# Redesigning a minibinder against UPF0102 protein LBMAG51_06900

The target is UPF0102 protein LBMAG51_06900 from Phycisphaerae, a member of an uncharacterised protein family; the sequence used may be one domain of it. The binder is an 89-residue helical minibinder. Every structure here is a model, and every outcome is a computed change in binding that nobody has measured.

Target sequence: MRVAREPQHAELAQRGENAARVFLENQGYELCAQNLRVGSDEADLIMRSPDGSTLVVVEVKTRSCADAWPEERVDASKQRSLIRLARTLARRGNLSSPLRIDVIAINLPIDSPPCIRWFENAVMGS

Starting binder sequence: DALEEVYEKLQEIKKLPPSERKKAFKELYEEYRDYDNPFLKSLFNFFFGDPGDPGDPDFRPLDDADDPEFNNEFSVMDSMFRIYLRALR

Computed backbone of the complex, before any changes:
Amino acid sequence: MRVAREPQHAELAQRGENAARVFLENQGYELCAQNLRVGSDEADLIMRSPDGSTLVVVEVKTRSCADAWPEERVDASKQRSLIRLARTLARRGNLSSPLRIDVIAINLPIDSPPCIRWFENAVMGS
Amino acid sequence: DALEEVYEKLQEIKKLPPSERKKAFKELYEEYRDYDNPFLKSLFNFFFGDPGDPGDPDFRPLDDADDPEFNNEFSVMDSMFRIYLRALR
Repeated sequence: MRVAREPQHAELAQRGENAARVFLENQGYELCAQNLRVGSDEADLIMRSPDGSTLVVVEVKTRSCADAWPEERVDASKQRSLIRLARTLARRGNLSSPLRIDVIAINLPIDSPPCIRWFENAVMGS
Repeated sequence: DALEEVYEKLQEIKKLPPSERKKAFKELYEEYRDYDNPFLKSLFNFFFGDPGDPGDPDFRPLDDADDPEFNNEFSVMDSMFRIYLRALR
């Protein structure tokens, strides 16, 4: 039962989320929502694809160590949470197919440019 | 027809300041709430749940003045509506 609050972790997570948003916007994606809650579930980003045909739930994983990448895999509890959120949104929106769930892994080293890995359809398609 | 009317009204609501959008959307809901259209029902259920099902866990009262998630949910709903309309064409 360890509770640790580190302002630098919160700031790092927010920086990673903003970097992922900007990266996707530069790919032509449009921000629909950030930190969206649906019941007890939360999505970091909801983005609309450049052709306007798809909504994407984006999970952002951030690290600050240049020698290690964040694990691309989302743990099972978070996968279930994201799948539930995506299905709820699709049901509410009367969409014929579920929202795509992507992972963006971001490495923000202190003294280097950030590195971004984008894993399309990383949940439910793996 | 009614679907195009609702779409145009949603685009006008998008032009309002975020603090005014919920009230405008409530007026839209009240105008069209009895309209027998499956998409409009789904659109309104997105925000309020099924008003004919009092056990619907998504049900939310329209008159909740302090709703910090409304604009996030409105943006997602608007994007879904645009996807749906594009699919019809």

## The site and the starting interface

The site combined a greasy surface with a charged rim. Target C32, A33, L36, I46, L55, L89 and L95 supplied the nonpolar part. R37, R48, R91 and R92 made much of the rim positive, with E30 as a negative exception, and the loops around D51 to T54 and N94 to S97 added polar groups and exposed backbone.

The binder met this mainly with helix 4. Its M80 packed on target L55, L89, G93 and L95, V76 on L36, S79 on C32, and I83 on S53, T54 and L55. N72 hydrogen-bonded to the backbone of Q34, and R82 paired with E30. From helix 3, F46 packed on L89 and R92, while S42 hydrogen-bonded to the backbone of R92. Loop residue D58 formed salt bridges with R91 and R92.

## F39Y, M80E and R86P

This design changed F to Y at position 39 (helix 3), M to E at 80 and R to P at 86 (both helix 4). F39 lightly met target G93, M80 packed on L55, L89, G93 and L95, and R86 brushed D51 and G52. The design was inferior to the starting binder by the score, so none of the substitutions was kept. The model gave no dependable placement for the new side chains. A charged E facing leucines is a likely problem, though the three changes were not separated.

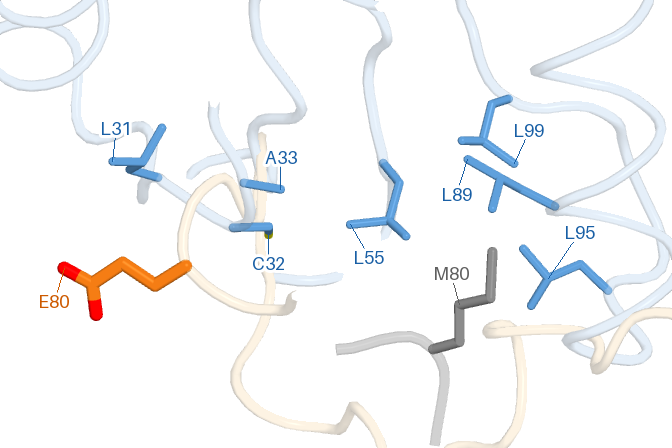
Close-up of M80E laid onto the earlier design's pose, with the old side chain in gray, the new one in orange and target L31, C32, A33, L55, L89, L95 and L99 in blue. Throughout, dashed lines are the polar contacts of just the one model drawn; some don't hold up in repeat predictions, and the text doesn't count them.

## E69D, E73I, I83F and R86K

Four helix 4 substitutions came together: E to D at position 69, E to I at 73, I to F at 83 and R to K at 86. E69 packed on target R37, E73 skimmed L36 and R37, I83 packed on S53, T54 and L55, and R86 lay near D51 and G52. The combination was predicted to weaken binding, and the starting binder remained the running best. With the new interface poorly defined, no contact could explain the result. The larger F83 may have fitted badly, but that is only one possibility among four changes.

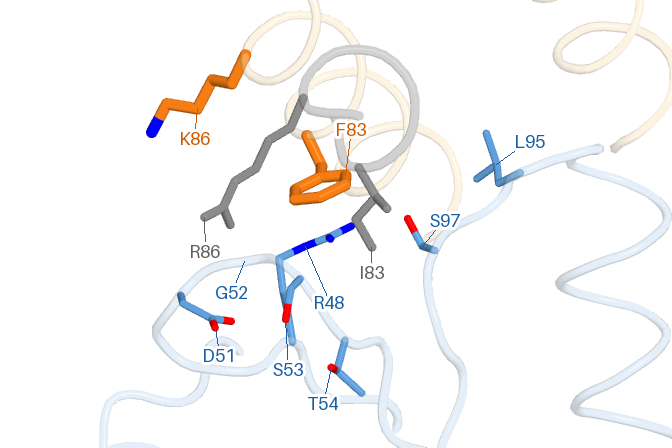
Close-up of I83F and R86K with target R48, D51, G52, S53, T54, L95 and S97.

## N72Q

N to Q at position 72, on helix 4, was tested alone. N72 packed on target L36 and hydrogen-bonded to the backbone of Q34. By the score, Q72 was inferior, and N72 stayed. The modelled complex was too uncertain to show what Q72 touched. Both residues carry an amide, so the extra length of Q is the likelier difficulty.

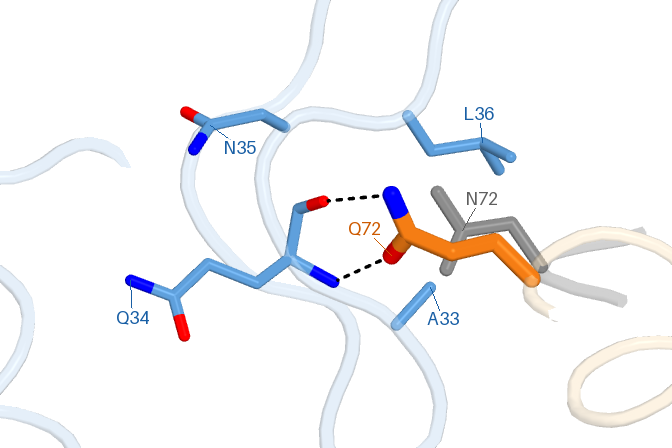
Close-up of N72Q with target A33, Q34, N35 and L36.

## S42W, I83Q and R86Y

This design joined S to W at position 42 on helix 3 with I to Q at 83 and R to Y at 86 on helix 4. S42 hydrogen-bonded to the backbone of target R92, I83 packed on S53, T54 and L55, and R86 sat close to D51 and G52. Predicted binding weakened, and all three were dropped. No reliable contacts emerged for the replacements. Polar Q83 would suit L55 less well than I83, but W42 and Y86 could equally have contributed.

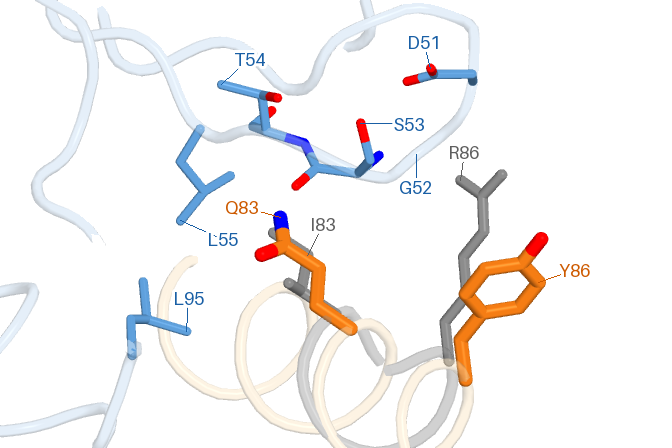
Close-up of I83Q and R86Y laid onto the earlier design's pose, with target D51, G52, S53, T54, L55 and L95.

## Y84E

Y to E at position 84 was a single substitution near the end of helix 4, where Y84 only grazed target N94. It was predicted to strengthen binding and became the new running best. E84 packed on L95. Elsewhere, E69 gained a salt bridge with R37 and the backbone of F46 a hydrogen bond to R92, while S42 lost its hydrogen bond and M80 its packing on G93. A smaller, polar side chain may simply suit this rim better than a bulky aromatic one.

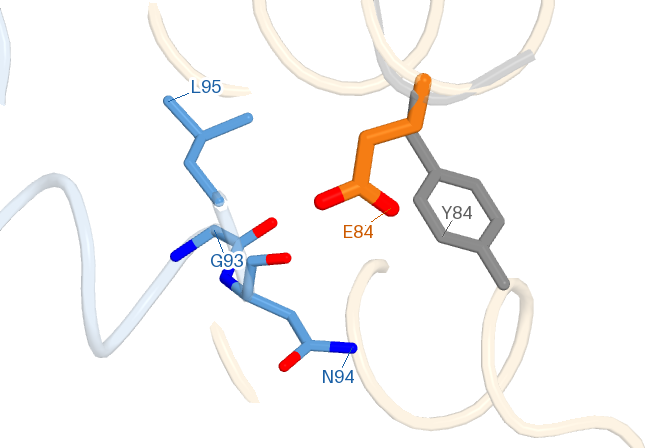
Close-up of Y84E with target G93, N94 and L95.

## S42M, E73L and R82L

Here M replaced S at position 42 on helix 3, and L replaced both E73 and R82 on helix 4. In the running best, S42 lightly touched target R92, G93 and N94, E73 formed a salt bridge with R92, and R82 paired with E30 while lying near the like-charged R48. The design scored about level with the running best, and the substitutions were not carried forward. M42 packed on G93 and N94 and L73 on L36, but L82 did little beyond skimming R48. Added nonpolar contact may have offset the lost charge pairs.

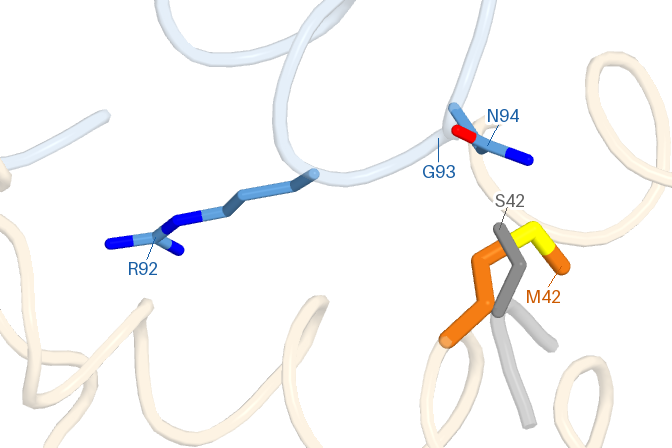
Close-up of S42M with target R92, G93 and N94.

## S75E

This design made one change, S to E at position 75 on helix 4, where S75 packed on target C32. Predicted binding fell sharply, so S75 was retained. The model did not settle on a trustworthy position for E75. A larger, charged side chain was probably a poor match for a spot filled by a small one.

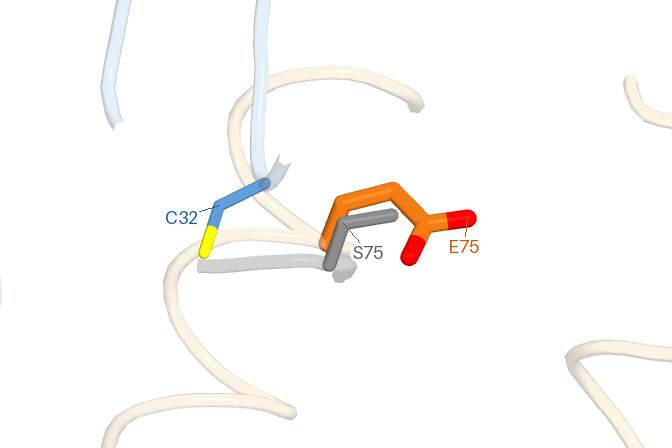
Close-up of S75E with target C32.

## E69L and E84D

Two acidic residues of helix 4 were altered, E to L at position 69 and E to D at 84. E69 held a salt bridge with target R37, and E84 packed on L95. The pair was far inferior to the running best, and neither was kept. Its interface could not be read with confidence. L69 cannot pair with R37, which may have mattered, but the effect of D84 was not isolated.

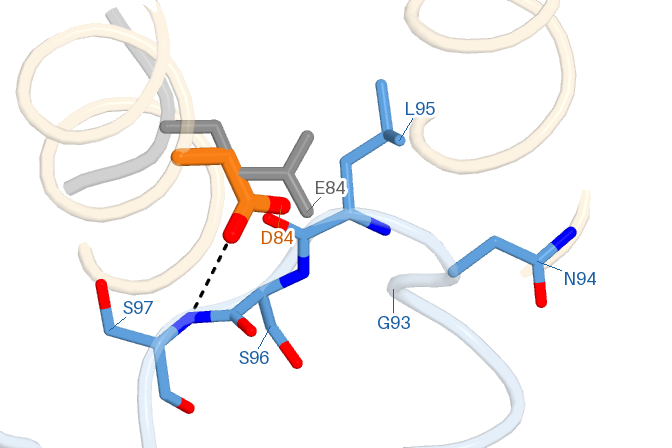
Close-up of E84D with target G93, N94, L95, S96 and S97.

## F46I, V76W, R82N and E84K

F to I at position 46 on helix 3 joined V to W at 76, R to N at 82 and E to K at 84 on helix 4. F46 packed on target R92 and G93, with its backbone hydrogen-bonded to R92. V76 lay lightly against C32, A33, L36, I46, L55 and L89; R82 paired with E30, and E84 packed on L95. Binding was predicted to be much weaker, and the whole set was rejected. No firm contacts could be assigned. Bulky W76 may have crowded the nonpolar surface, although any of the four could be involved.

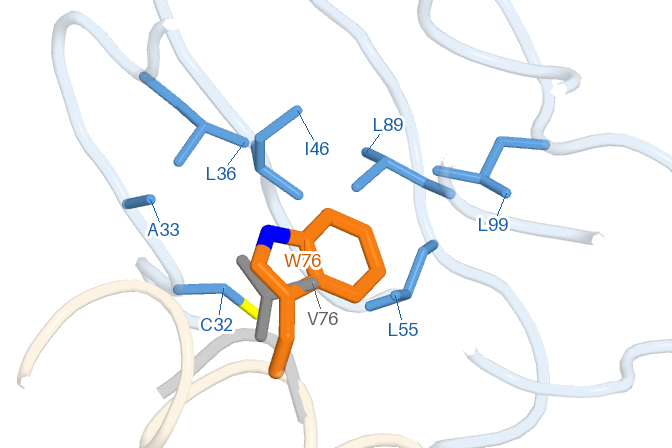
Close-up of V76W laid onto the earlier design's pose, with target C32, A33, L36, I46, L55, L89 and L99.

## N72V and E84Q

This design paired N to V at position 72 with E to Q at 84, both on helix 4. N72 packed on target A33 and L36 and hydrogen-bonded to the backbone of Q34; E84 packed on L95. The score placed it far below the running best, which stayed unchanged. The new side chains had no well-supported placement. V72 has no side-chain group able to replace the N72 hydrogen bond, a plausible cause that Q84 leaves unproven.

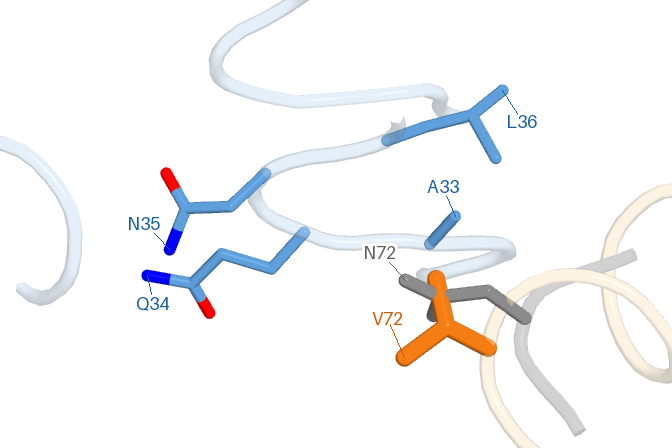
Close-up of N72V with target A33, Q34, N35 and L36.

## A87K

A to K at position 87 extended a side chain from the end of helix 4, where A87 had no steady target contact. This single substitution was superior by the score and was carried forward. K87 hydrogen-bonded to target S96, and E84 gained hydrogen bonds to the side chain and backbone of the same serine. The long, polar K probably helped by reaching a loop that A87 could not.

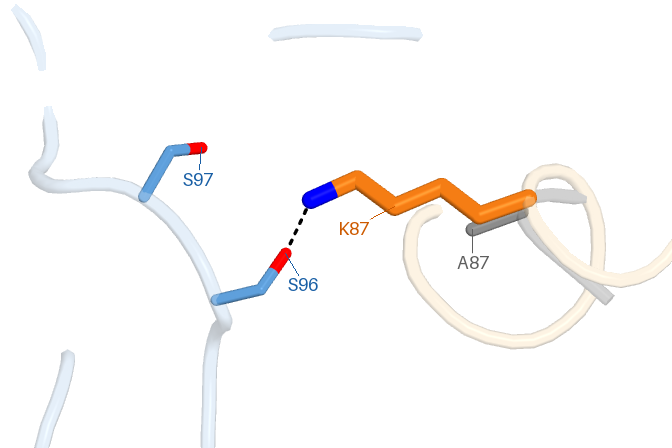
Close-up of A87K with target S96 and S97.

## M80I and E84N

Two helix 4 substitutions were combined, M to I at position 80 and E to N at 84. M80 packed on target L55, L89 and L95; E84 packed on L95 and hydrogen-bonded to S96. Together they were predicted to strengthen binding, and both entered the running best. I80 packed on L55, G93 and L95, and N84 hydrogen-bonded to the backbone of G93. V76 also gained packing on L36 and I46. I80 kept the core nonpolar while N84 found a new polar partner, but their shares of the gain are unknown.

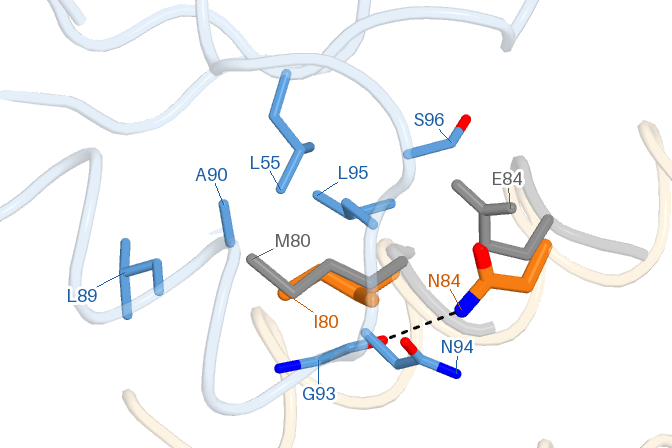
Close-up of M80I and E84N with target L55, L89, A90, G93, N94, L95 and S96.

## A2V, A65L and R82K

This design changed A to V at position 2 on helix 1, A to L at 65 in a loop and R to K at 82 on helix 4. A2 and A65 had no steady target contact, while R82 paired with target E30 and lay near R48. The set scored better than the running best, and all three were retained. V2 and L65 still made no steady contact, and K82 lay near R48 without the E30 salt bridge. I83 gained packing on R48, but D58 gave up its salt bridge with R91. These contacts do not explain the gain.

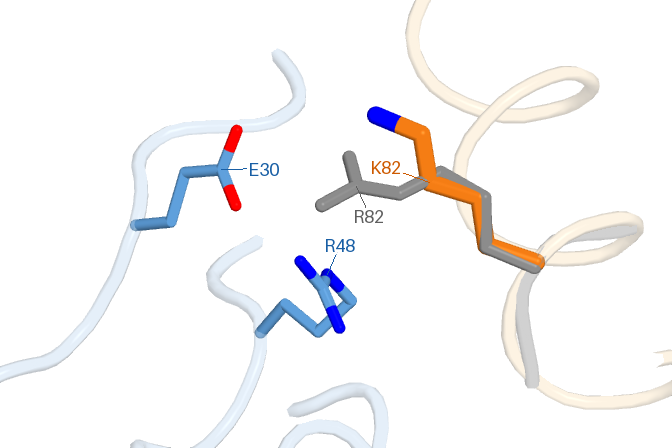
Close-up of R82K with target E30 and R48.

## F39D, F46Y, E73M and V76L

On helix 3, F became D at position 39 and Y at 46; on helix 4, E became M at 73 and V became L at 76. F39 grazed target N94, F46 packed on L89 and R92, E73 lightly met L36 and R37, and V76 packed on L36 and L89. The combination was predicted to weaken binding and was set aside. D39 nevertheless hydrogen-bonded to N94, Y46 to the backbone of L89, and L76 kept its packing. K87 lost its hydrogen bond to S97, but the contacts as a whole do not account for the outcome.

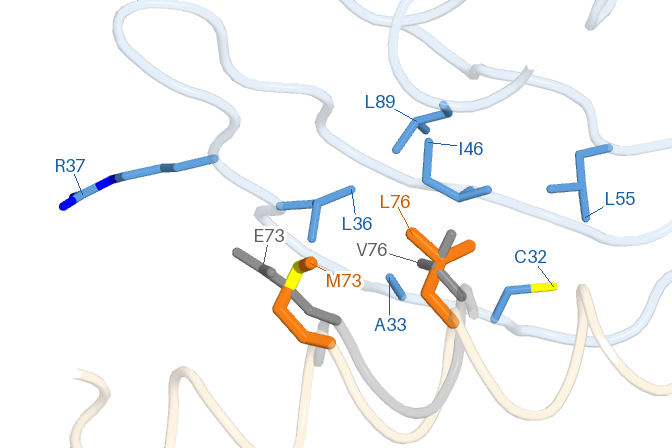
Close-up of V76L and E73M with target C32, A33, L36, R37, I46, L55 and L89.

## F39L, S75E and I80F

F to L at position 39 on helix 3 was combined with S to E at 75 and I to F at 80 on helix 4. F39 and S75 lightly touched target N94 and C32 respectively, while I80 packed on L55, G93 and L95. The result was far inferior by the score, and the running best stood. L39 had no steady contact, E75 packed on C32, and F80 reached L55, L89, G93, L95 and L99. More nonpolar contact at 80 evidently did not ensure a better score; the bulk of F80 and the charge of E75 are both possible causes.

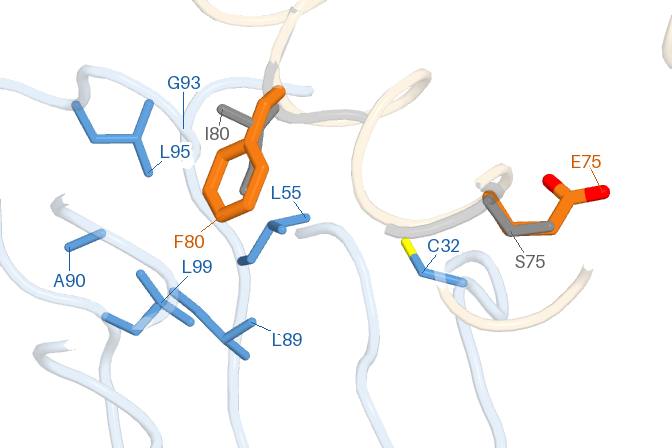
Close-up of I80F and S75E with target C32, L55, L89, A90, G93, L95 and L99.

## I80S

I to S at position 80 was tested alone on helix 4, where I80 packed on target L55, G93 and L95. Predicted binding weakened, and I80 was kept. S80 packed only on L95, and K87 lost its hydrogen bond to S97. The small, polar S probably could not replace the nonpolar surface of I80.

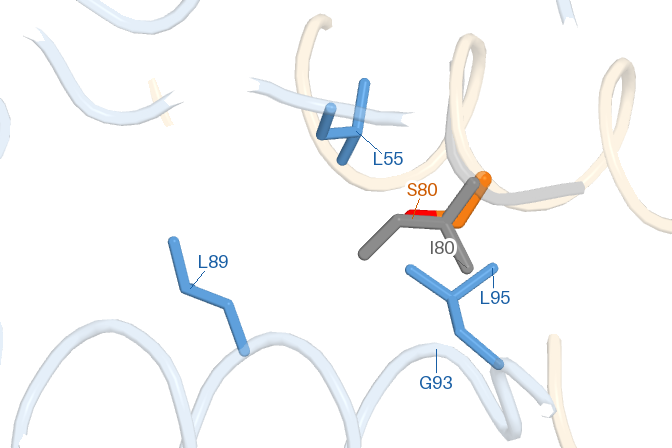
Close-up of I80S with target L55, L89, G93 and L95.

## E73P

E to P at position 73 was a single change within helix 4, where E73 skimmed target L36 and R37. The design was predicted to bind far more weakly, and E73 remained. P73 still touched L36 lightly, and F59 gained packing on R92, but the D58 backbone lost its hydrogen bond to R92 and K87 its bond to S97. Proline commonly disrupts helices, which is a more likely cause than the small change in contact at 73.

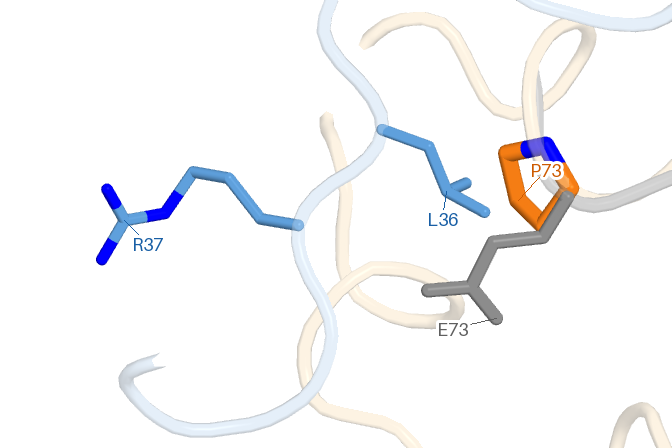
Close-up of E73P with target L36 and R37.

## S42N, N72D, V76A and K87R

This design put N for S at position 42 on helix 3, and D for N at 72, A for V at 76 and R for K at 87 on helix 4. S42 packed on target G93. N72 packed on A33 and L36 and hydrogen-bonded to the backbone of Q34 and N35; V76 packed on L36 and L89, and K87 hydrogen-bonded to S96 and S97. The score was much worse, and nothing was carried forward. The modelled interface was too unsure to interpret. A76 offers less nonpolar surface than V76, one possible factor among several.

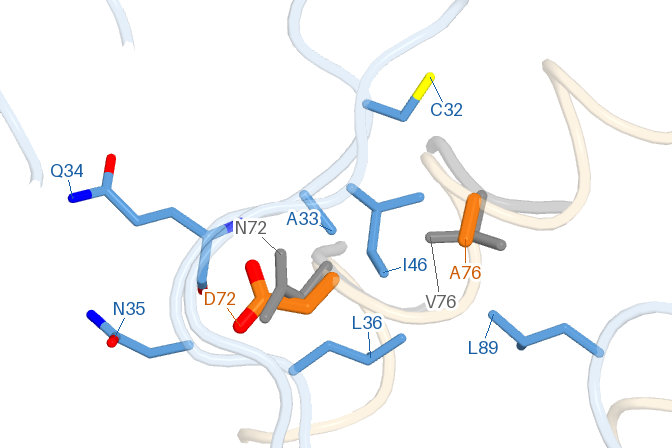
Close-up of N72D and V76A with target C32, A33, Q34, N35, L36, I46 and L89.

## G55K, D56E, S75G and R86K

Two loop substitutions, G to K at position 55 and D to E at 56, joined S to G at 75 and R to K at 86 on helix 4. G55 had no steady contact, D56 lay near target R92, S75 lightly touched C32, and R86 hydrogen-bonded to the backbone of D51. The design was superior by the score, and all four were adopted. E56 formed salt bridges with R91 and R92, the K55 backbone hydrogen-bonded to R91, and K86 preserved the bond to D51. G75 still touched C32 lightly. The new charge pairing by E56 is a reasonable partial explanation, but the substitutions were not tested separately.

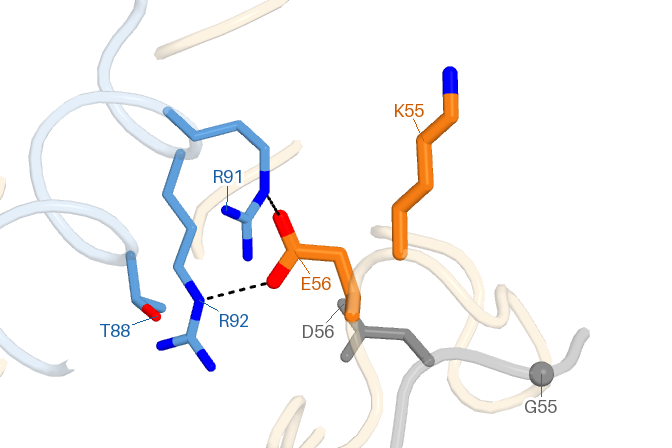
Close-up of D56E and G55K with target T88, R91 and R92.

## The overall best design

The overall best was the design just described, which also carried A2V, A65L, M80I, R82K, Y84N and A87K relative to the start. It was predicted to bind far more strongly than the starting binder, with a confidently modelled interface.

Final binder sequence: DVLEEVYEKLQEIKKLPPSERKKAFKELYEEYRDYDNPFLKSLFNFFFGDPGDPKEPDFRPLDDLDDPEFNNEFGVMDSIFKINLKKLR

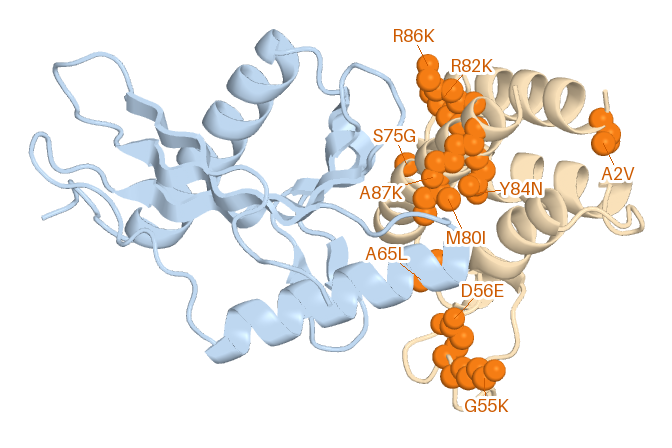
The whole final complex, with the target in pale blue, the binder in pale orange and the side chains that differ from the start as orange spheres.

## What this target wants from a binder

The predictions favor a nonpolar helix 4 face against target L36, L55, L89 and L95. At position 80, I is the best-supported choice: S was worse when tested alone, while E and F appeared only in inferior combinations. V76 and I83 belong to the same surface. Replacements there never improved a design, but none was tested alone.

Position 72 favors N, which joins packing on A33 and L36 to hydrogen bonds with the backbone of Q34 and N35. Q was worse alone; V and D failed in company. Position 75 favors a small residue beside C32. S and G both appeared in strong designs, whereas E was far worse alone. Proline at 73 should be avoided.

Around the rim, the predictions favor polar side chains that reach the loops: N84 toward the backbone of G93, K86 toward the backbone of D51 and K87 toward S96 and S97. Only the A87K gain was isolated. Acidic E56 suits R91 and R92, though its own contribution remains uncertain. At 82, K served at least as well as R within a successful group, so the E30 salt bridge does not appear essential.

On helix 3, F46 packs on L89 and R92 and S42 on G93; no replacement at either position improved a design, though each was tried only in combination. The safest course is to preserve the nonpolar center, keep N72, and explore polar or charged changes at the rim singly where possible.